# Heavy- and light-chain substitutions against the N-terminal part of an Mrr endonuclease

## The site and its chemistry

The target is part 1 of the Mrr restriction endonuclease from Micrococcales, possibly one domain of the full protein. The binder is an antibody Fv, one heavy and one light variable domain, which grips through its CDR loops. Every structure and outcome here is a model's prediction, and experiments could show something different.

Target sequence: MSDTANIVKESEVPIWPVFVIHVLRVLSTGETLHRRDIVSSAIDSAGLSKSARAETLNTGGLRSEQRLGWAISNLLKAGWIERPVRANYRITPVGRE

The site poses a mixed problem. Target Trp16, Pro17, Val18, Val20, Ile21 and Trp80 offer a greasy, partly aromatic surface, with Asn74 as a polar point among them. Nearby, target Arg63 and Arg67 carry positive charge, while Glu10 and Glu12 carry negative charge. A binder has to bury the first group without leaving the others unanswered.

Starting design, heavy then light: VH: EVQLVESGGGLVQPGGSLRLSCAASGFTENYYQMHWVRQAPGKGLEWVAYIIPILGFKYYADSVKGRFTISADTSKNTAYLQMNSLRAEDTAVYYCARNGESYYDFSLAYWGQGTLVTVSS VL: DIQMTQSPSSLSASVGDRVTITCRASQSDYSELAWYQQKPGKAPKLLIYSASRLQSGVPSRFSGSRSGTDFTLTISSLQPEDFATYYCQQHYHVLATFGQGTKVEIK

Modelled complex:
């Protein structure tokens, strides 16, 4: 039987920089939100299809969640968002611009 | 009709500085990366740095961190590489490159023709 | 750091041969791999992106595949214009890393 590992489906998940704007949009009210809620809302904001939301990594996690994690990490490093308590984030004055 | 044109290469002594430019034309998308990739004579490709101009995020290879600074002027569609404290091992052809016009792909679809930097006494 | 092990470092082949080049990634979750062709004195040219997708204008004799952390570029029937050096590249998060290259020479 042929090995289906040689057939690679085209990903429908955008590259992580695309999610940066969506995370900022979700946090634009200034409210502190839990990471899980930010990820869920940003996926909705980006308009990901059901199949894109379901894409998995080899390790079993979701590709969209990995890429959103990278977007959040880079926003933190840039100081555009902050983490007042573990797993909870809010926009900073720098990030509002 | 996409084009990338590098300029600014030349001969410089060790410890010197040089600024490279990469002028881009024909691009319309928002979330693109501008990369610098170098190739020493007879050697392979080495990624140097990239910038995401709309966000201002910058990333560097360990070999150049602290010595090189990438920047962009979005009004001129131009990226820059400021190279300070140059060493003999920085001698290379420096290419600018850009990812494709897709939100789904980091691969470097567009390349300039390169500019030679020679660091020699 | 992400490390890419590309093999072989060189090979000799005849026109019409099937050629296979492999890159192994140091981490198991990579999906962002590209293959580039470079001829002497020229800039690299993108052949394959996302491990297996053919770039516009690239002949169908080029193909890419993945099995775990092993990525393969295949040229099904080598042509005279395919004698060049080939590089893989991984992009993971903020890092982009090239393999060391594979020179394909005429036998």
């Amino acid at each position: 039987m042929s090995d289906t590992a040689n057939i690679v489906k085209e990903s429908e998940v955008p590259i992580w920089p695309v999610f940066v704007i969506h995370v900022l949009r979700v946090l634009s009210t200034g409210e502190t939100l839990h990471r899980r809620d930010i990820v869920s809302s940003a996926i909705d904001s980006a308009g990901l299809s059901k199949s894109a939301r379901a894409e998995t990594l080899n390790t079993g996690g979701l590709r969209s969640e990995q890429r959103l994690g990278w977007a959040i990490s880079n926003l933190l490093k840039a100081g555009w968002i902050e983490r007042p308590v573990r797993a909870n984030y809010r926009i900073t004055p720098v990030g509002r611009e | 009709e996409v084009q990338l044109v590098e300029s600014g290469g030349g001969l410089v002594q060790p410890g010197g500085s040089l600024r490279l430019s990469c002028a881009a034309s024909g691009f319309t998308e928002n979330y693109y990366q501008m990369h610098w990739v170098r190739q020493a004579p007879g050697k392979g490709l080495e990624w140097v740095a990239y910038i995401i101009p709309i966000l201002g995020f910058k990333y560097y290879a360990d070999s150049v961190k602290g010595r090189f600074t990438i920047s962009a002027d979005t009004s001129k569609n131009t990226a820059y590489l400021q190279m300070n404290s140059l060493r003999a091992e920085d001698t290379a052809v420096y290419y600018c490159a850009r990812n494709g016009e897709s939100y789904y792909d980091f691969s470097l679809a567009y390349w300039g023709q390169g500019t030679l930097v020679t660091v020699s006494s | 750091d992400i490390q890419m092990t590309q093999s072989p470092s060189s090979l000799s082949a005849s026109v019409g041969d099937r050629v296979t080049i492999t890159c192994r990634a140091s981490q198991s979750d990579y999906s962002e791999l590209a293959w580039y062709q470079q001829k002497p004195g020229k800039a690299p040219k993108l052949l394959i992106y996302s491990a297996s997708r053919l770039q516009s204008g690239v002949p169908s004799r080029f193909s890419g595949s993945r099995s775990g952390t092993d990525f393969t570029l295949t040229i099904s029937s080598l042509q005279p214009e395919d004698f060049a050096t080939y590089y893989c590249q991984q992009h993971y998060h903020v890092l982009a890393t090239f393999g060391q290259g594979t020179k394909v020479e005429i036998k």

Residues are numbered sequentially along each chain. In this design the heavy chain covers most of the greasy surface, and the light chain reaches the charged residues and Trp70. Each trial is compared with the baseline, the best design so far.

## Trial 1: heavy F57Y, heavy Y104N

This trial pairs F57Y in CDR-H2 with Y104N in CDR-H3, both on the heavy chain. It ranks far worse, and the baseline stays. In the baseline, heavy Phe57 packs against target Trp16, Asn74, Ala78 and Trp80, and heavy Tyr104 covers Glu12, Val13 and Pro14. The variant's model places neither new residue reliably. Losing the aromatic ring at 104 may contribute, though the pair cannot be separated.

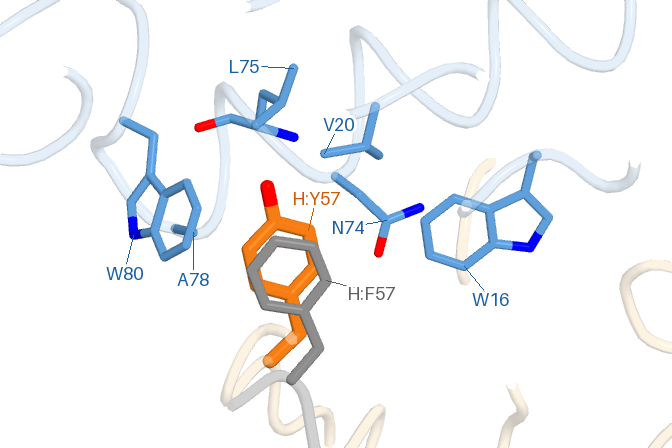
Heavy F57Y beside target Trp16, Asn74, Ala78 and Trp80, with the old side chain gray, the new one orange and the target blue. Throughout, dashed lines are the polar contacts of just the one model drawn; the description keeps to bonds found in a majority of the models.

## Trial 2: heavy L55V, light S52P

Heavy L55V shortens a CDR-H2 side chain, and light S52P alters CDR-L2. Predicted binding is weaker, so the baseline is kept. Heavy Leu55 packs on target Val20 and Trp80, whereas light Ser52 only grazes Val8. The new contacts are not modelled with confidence. Valine's smaller size probably leaves less greasy surface covered, but the proline could matter too.

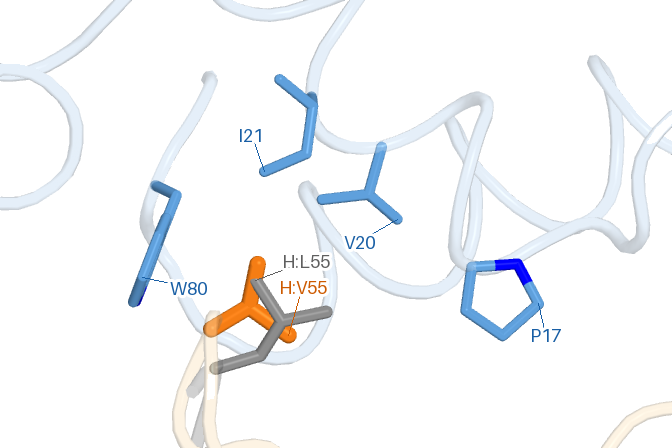
Heavy L55V near target Pro17, Val20, Ile21 and Trp80.

## Trial 3: heavy F57Y, heavy Y104D

Heavy F57Y returns, this time with Y104D, which puts a negative charge in CDR-H3. The pair is expected to reduce affinity by a large margin, and the baseline is unchanged. Heavy Tyr104 sits over target Glu12, Val13 and Pro14 in the baseline; where Asp104 settles is uncertain. An acid close to Glu12 is likely unwelcome, and the ring is gone as well.

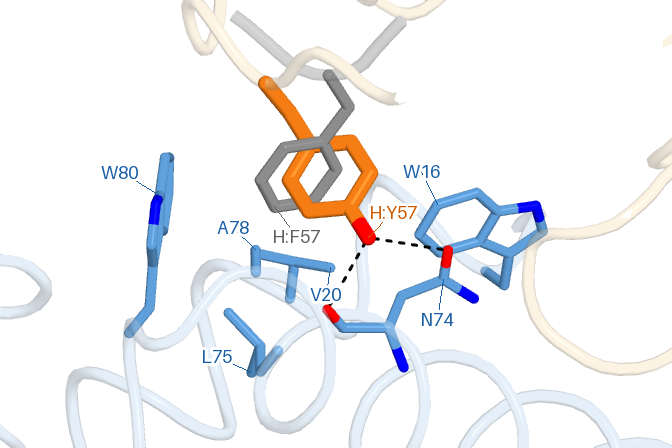
Heavy F57Y against target Trp16, Val20, Asn74, Leu75, Ala78 and Trp80.

## Trial 4: heavy F57M, light H93G, light V94S

Three substitutions come together: heavy F57M in CDR-H2, and light H93G and V94S in CDR-L3. Predicted affinity is lower, and the baseline carries on. Light His93 packs on target Trp16 and Trp70, hydrogen-bonds to Asn74, and uses its backbone to hydrogen-bond to Trp16; light Val94 makes only slight contact. The variant's contacts are not reliably modelled. Glycine has no side chain to replace the histidine's packing, a plausible part of the loss.

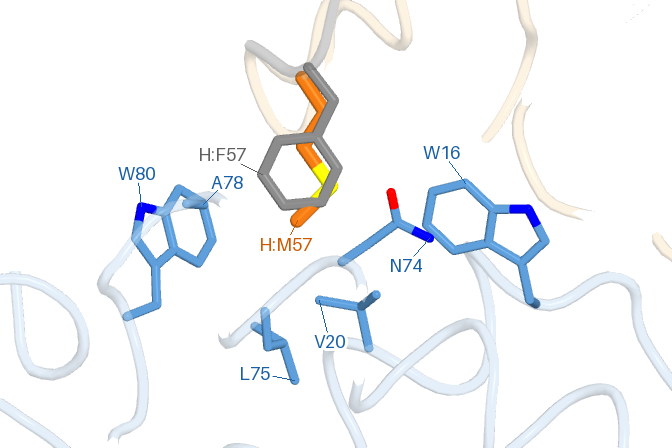
Heavy F57M beside target Trp16, Val20, Asn74, Leu75, Ala78 and Trp80.

## Trial 5: heavy I52L, light S52G

Here heavy I52L reshapes a greasy CDR-H2 side chain, and light S52G removes a small polar one from CDR-L2. The variant ranks worse and is set aside. Heavy Ile52 packs on target Trp16 and Pro17, while light Ser52 has little contact with Val8. Leucine is as greasy as isoleucine, so the contacts offer no clear reason for the drop, and the new pose is uncertain.

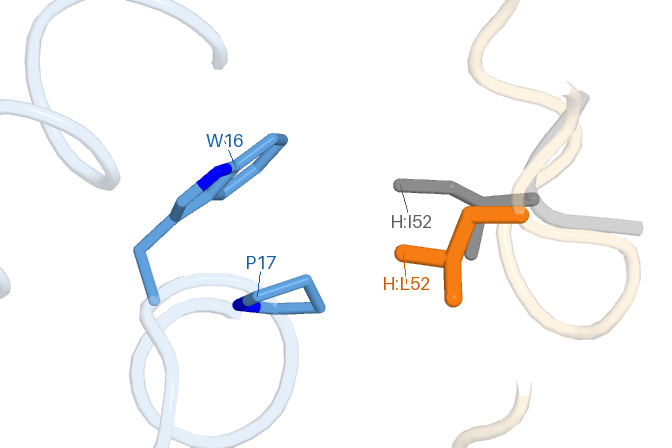
Heavy I52L near target Trp16 and Pro17.

## Trial 6: heavy N99E, heavy F106A, light H93D

Two CDR-H3 substitutions, heavy N99E and F106A, join light H93D in CDR-L3. Predicted binding is far weaker, and the baseline holds. Heavy Phe106 packs on target Ile15, Trp16 and Pro17, and light His93 engages Trp16, Trp70 and Asn74; heavy Asn99 only skirts Ile15. No replacement is placed with confidence. Trimming phenylalanine to alanine probably gives up greasy burial, though the added acids remain entangled with it.

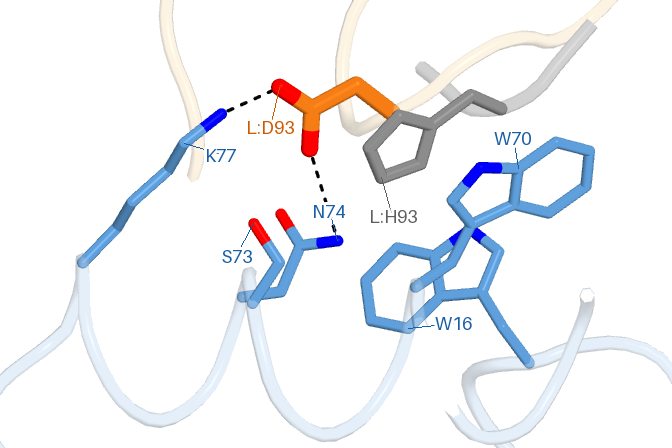
Light H93D near target Trp16, Trp70, Ser73, Asn74 and Lys77.

## Trial 7: heavy Y104T, light S31K

Heavy Y104T takes the ring out of CDR-H3, and light S31K adds a positive charge to CDR-L1. The combination is expected to reduce affinity sharply, and the baseline remains. Heavy Tyr104 covers target Glu12, Val13 and Pro14; light Ser31 lies at the edge of Arg63 and Arg67. The variant's own contacts are unresolved. Lysine near two arginines likely adds repulsion, alongside the lost ring.

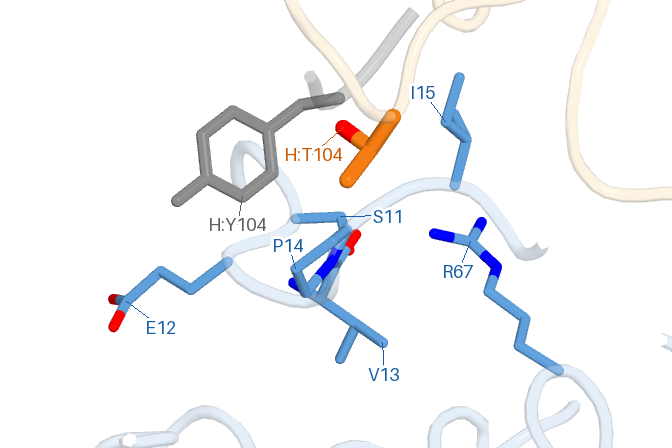
Heavy Y104T, laid onto the earlier design's pose, near target Ser11, Glu12, Val13, Pro14, Ile15 and Arg67.

## Trial 8: heavy F57T, heavy Y103F, heavy Y104N

All three substitutions are in the heavy chain: F57T in CDR-H2, with Y103F and Y104N in CDR-H3. The variant ranks far worse, leaving the baseline in place. Besides the packing of Phe57 and Tyr104, the baseline has heavy Tyr103 against target Val18, with a backbone-to-backbone hydrogen bond to Ile15. The replacements lack a trustworthy placement. Two aromatic rings become small polar groups, which may well weaken the packing.

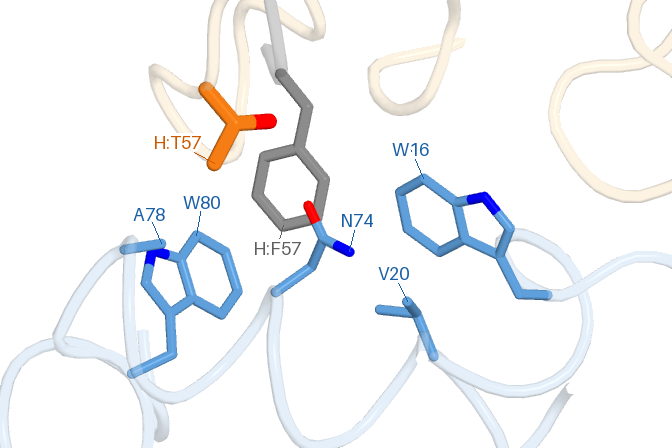
Heavy F57T beside target Trp16, Val20, Asn74, Ala78 and Trp80.

## Trial 9: heavy D105S, heavy F106W

Neighbors in CDR-H3 change together: heavy D105S removes a charge, and F106W enlarges an aromatic side chain. Predicted binding is far stronger, and this variant becomes the baseline. Heavy Trp106 packs on target Ile15, Trp16 and Pro17, just as Phe106 does, and residue 105 still only brushes Ile15. Light Asp29 loses its hydrogen bond to the Thr59 backbone. Tryptophan's larger aromatic surface may help, but the contact pattern hardly accounts for so large a gain.

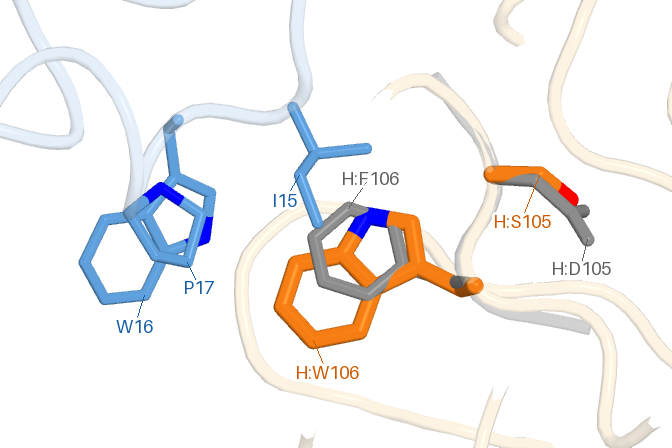
Heavy F106W and D105S near target Ile15, Trp16 and Pro17.

## Trial 10: heavy F57L, heavy Y103L, light H93N

Leucine replaces an aromatic residue twice, in heavy F57L and Y103L, while light H93N keeps a polar side chain. Predicted affinity is much lower, so the new baseline stands. Heavy Leu57 keeps Trp16 but loses target Asn74, Ala78 and Trp80. Leu103 retains Val18 and the backbone link to Ile15 but loses Pro14, and light Asn93 keeps its hydrogen bonds but not its packing on Trp16. The shared theme is probably reduced aromatic packing.

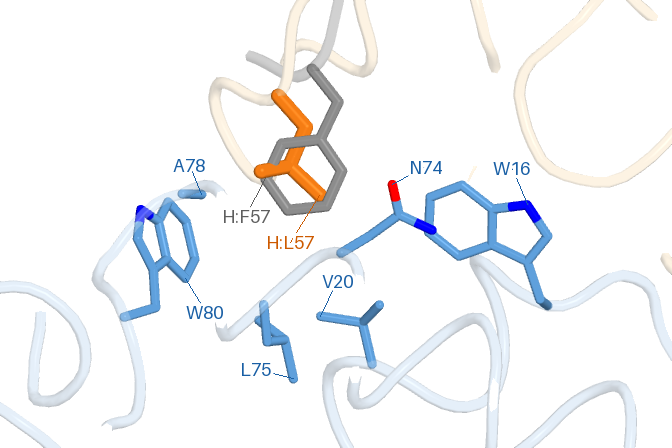
Heavy F57L beside target Trp16, Val20, Asn74, Leu75, Ala78 and Trp80.

## Trial 11: heavy Y59I, light S31D

Heavy Y59I makes a CDR-H2 position fully greasy, and light S31D brings an acid to CDR-L1. The pair ranks far worse and is not carried forward. In the baseline, heavy Tyr59 packs on target Trp16 and hydrogen-bonds to Asn74, and light Ser31 hydrogen-bonds to Arg67. Neither replacement is confidently posed. Isoleucine cannot make a side-chain hydrogen bond to Asn74, a likely cost; the part played by Asp31 is unclear.

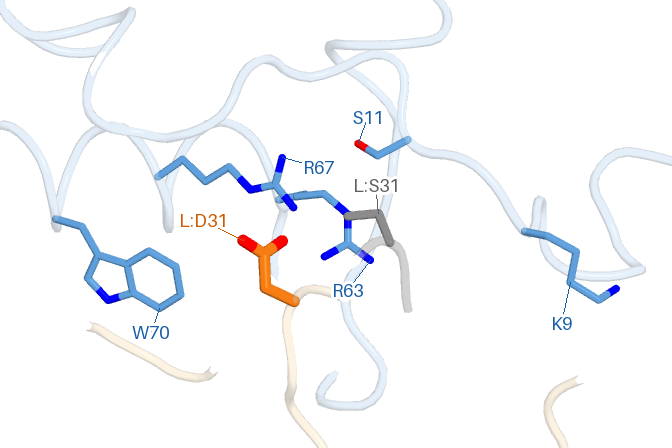
Light S31D, laid onto the earlier design's pose, near target Lys9, Ser11, Arg63, Arg67 and Trp70.

## Trial 12: heavy L55F, light V94T

Heavy L55F introduces a ring into CDR-H2, and light V94T makes a CDR-L3 side chain more polar. The change is expected to enhance affinity, and the variant becomes the baseline. Heavy Leu55 packs on target Val20 alone, but Phe55 reaches Pro17, Val20, Ile21 and Trp80. Light Thr94 contacts Trp16 and Asn74 as lightly as Val94 does. The larger greasy side chain is the more likely source of the gain, though the trial does not isolate it.

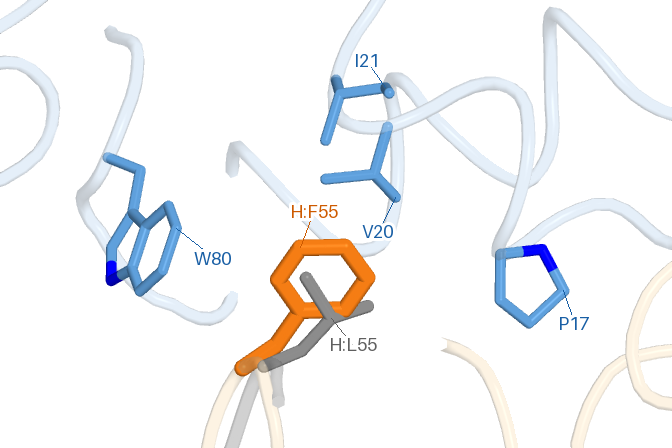
Heavy L55F near target Pro17, Val20, Ile21 and Trp80.

## Trial 13: heavy W106D, light S52T

Heavy W106D swaps a large CDR-H3 ring for a small acid, and light S52T adds a methyl group in CDR-L2. Predicted binding is far weaker, and the baseline stays. Heavy Trp106 packs on target Ile15, Trp16 and Pro17; Asp106 keeps only Ile15. Light residue 52 trades packing on Val8 for a faint touch on Glu10, and heavy Phe57 loses Trp80. A charged side chain is probably a poor substitute on this greasy patch.

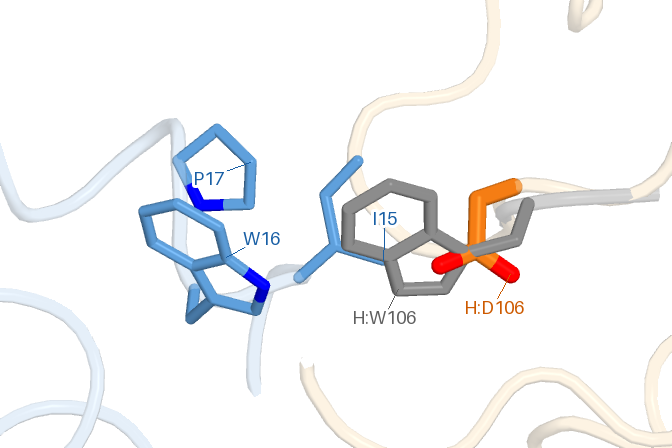
Heavy W106D near target Ile15, Trp16 and Pro17.

## Trial 14: heavy F57M, light R53I, light H93E

Heavy F57M is tried again, now with light R53I in CDR-L2 and H93E in CDR-L3. The variant ranks worse, and the baseline persists. Heavy Met57 holds target Trp16 and gains Val20 and Leu75 but loses Ala78 and Trp80. Light Ile53 still packs on Glu10 without the salt bridge that Arg53 makes, while Glu93 keeps the contacts of His93. Light Tyr92 also loses its hydrogen bond to Gln66. The missing charge pair is a reasonable suspect.

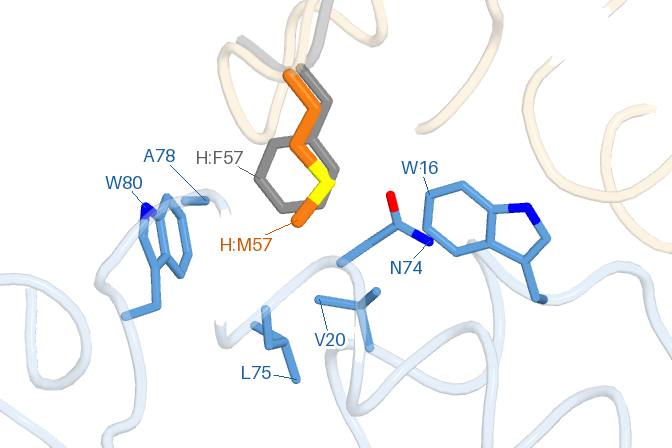
Heavy F57M beside target Trp16, Val20, Asn74, Leu75, Ala78 and Trp80.

## Trial 15: light D29V, light H93W

Both substitutions are in the light chain: D29V removes an acid from CDR-L1, and H93W puts a bulky ring in CDR-L3. Predicted affinity is much lower, with the baseline unaltered. Light Asp29 forms a salt bridge with target Arg67, and His93 packs on Trp70 while hydrogen-bonding to Asn74 and, through its backbone, to Trp16. The new contacts are uncertain. Valine cannot pair with arginine's charge, which may explain part of the loss.

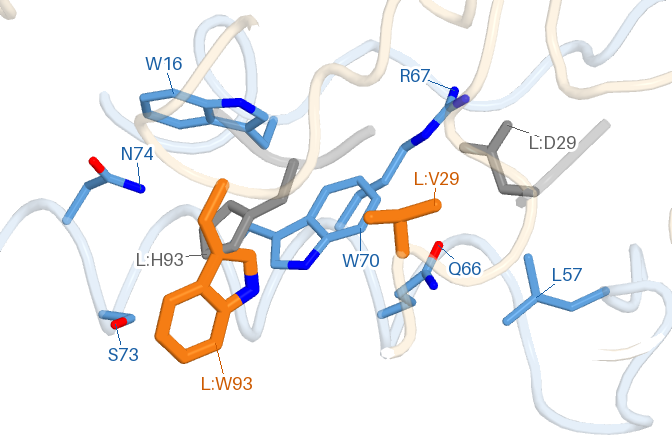
Light H93W and D29V near target Trp16, Leu57, Gln66, Arg67, Trp70, Ser73 and Asn74.

## Trial 16: light D29N, light Y92I

Light D29N neutralizes the same CDR-L1 acid, and Y92I replaces a CDR-L3 tyrosine with a greasy, ring-free side chain. Predicted binding is weaker, and the baseline is retained. Asn29 loses the salt bridge to target Arg67 and only grazes Thr59 and Gln66. Ile92 gives up the hydrogen bond to Gln66 and most contact with Trp70. Lost charge pairing and lost polar contact both fit the result.

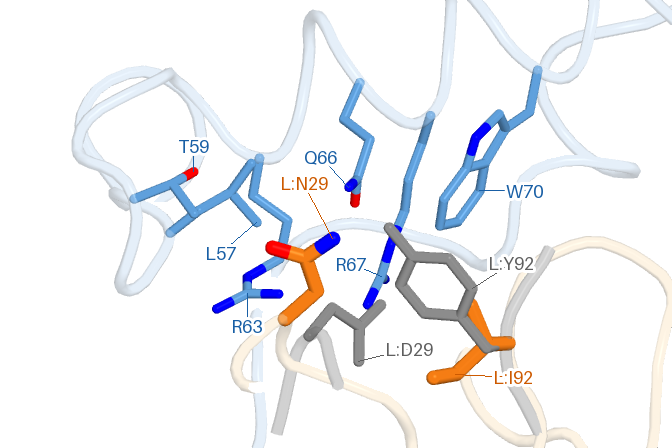
Light D29N and Y92I near target Leu57, Thr59, Arg63, Gln66, Arg67 and Trp70.

## Trial 17: heavy Y31F, heavy Y103P, light Y30D

Heavy Y31F in CDR-H1 drops a hydroxyl, heavy Y103P changes CDR-H3, and light Y30D brings an acid into CDR-L1. The trio ranks better and becomes the baseline. Light Tyr30 has no steady contact, but Asp30 forms salt bridges with target Arg63 and Arg67 and packs on Leu57 and Trp70. Heavy Phe31 adds Pro17 to Val18 and Ile21; Pro103 keeps the backbone link to Ile15 but loses its packing. Light Asp29 and Ser31 let go of Arg67, with Asp29 turning to Asn58. The new charge pairing plausibly helps, though no single substitution can be credited.

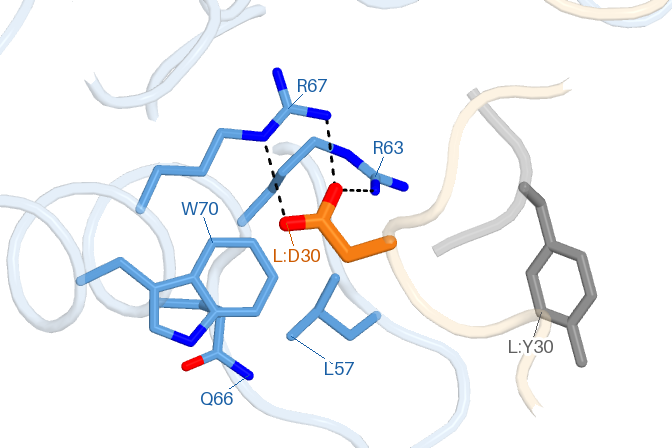
Light Y30D, with the old binder laid onto the new pose, near target Leu57, Arg63, Gln66, Arg67 and Trp70.

## The final design

The variant from trial 17 is the overall best, and it ranks far better than the starting design. It carries heavy Y31F, L55F, Y103P, D105S and F106W, with light Y30D and V94T.

Final design, heavy then light: VH: EVQLVESGGGLVQPGGSLRLSCAASGFTENFYQMHWVRQAPGKGLEWVAYIIPIFGFKYYADSVKGRFTISADTSKNTAYLQMNSLRAEDTAVYYCARNGESPYSWSLAYWGQGTLVTVSS VL: DIQMTQSPSSLSASVGDRVTITCRASQSDDSELAWYQQKPGKAPKLLIYSASRLQSGVPSRFSGSRSGTDFTLTISSLQPEDFATYYCQQHYHTLATFGQGTKVEIK

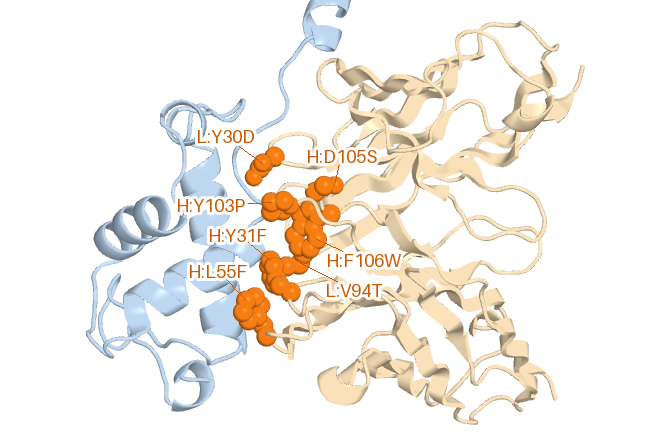
The whole final complex, with the target pale blue, the binder pale orange and the side chains that differ from the start shown as orange spheres.

## What this target wants from a binder

The predictions favor a heavy chain that lays large, greasy side chains over target Trp16, Pro17, Val20, Ile21 and Trp80. At heavy 106, tryptophan appears in a much better variant, while alanine and aspartate appear in much worse ones. At heavy 55, phenylalanine accompanies a gain and valine a loss. Heavy 57 seems best left as phenylalanine: tyrosine, methionine, threonine and leucine all occur in weaker variants, though never alone.

Some polar reach is also favored. Heavy Tyr59 combines packing on Trp16 with a hydrogen bond to Asn74, and its one replacement, isoleucine, fares badly in company. Heavy Tyr104 looks worth keeping over Glu12, Val13 and Pro14, since asparagine, aspartate and threonine all coincide with large losses. Heavy 103 is less clear: proline sits in a better design, phenylalanine and leucine in worse ones.

On the light chain, the predictions favor acids facing Arg63 and Arg67, with Asp30 the clearest example, and a basic Arg53 facing Glu10. Keeping Asp29, Tyr92 and His93 is the safer choice, although every test of them is confounded by a partner.

What to avoid, on this evidence, is small or charged side chains on the greasy patch, and added positive charge beside the two arginines. Because every trial combines substitutions, these remain leanings, and testing each substitution alone would sharpen them.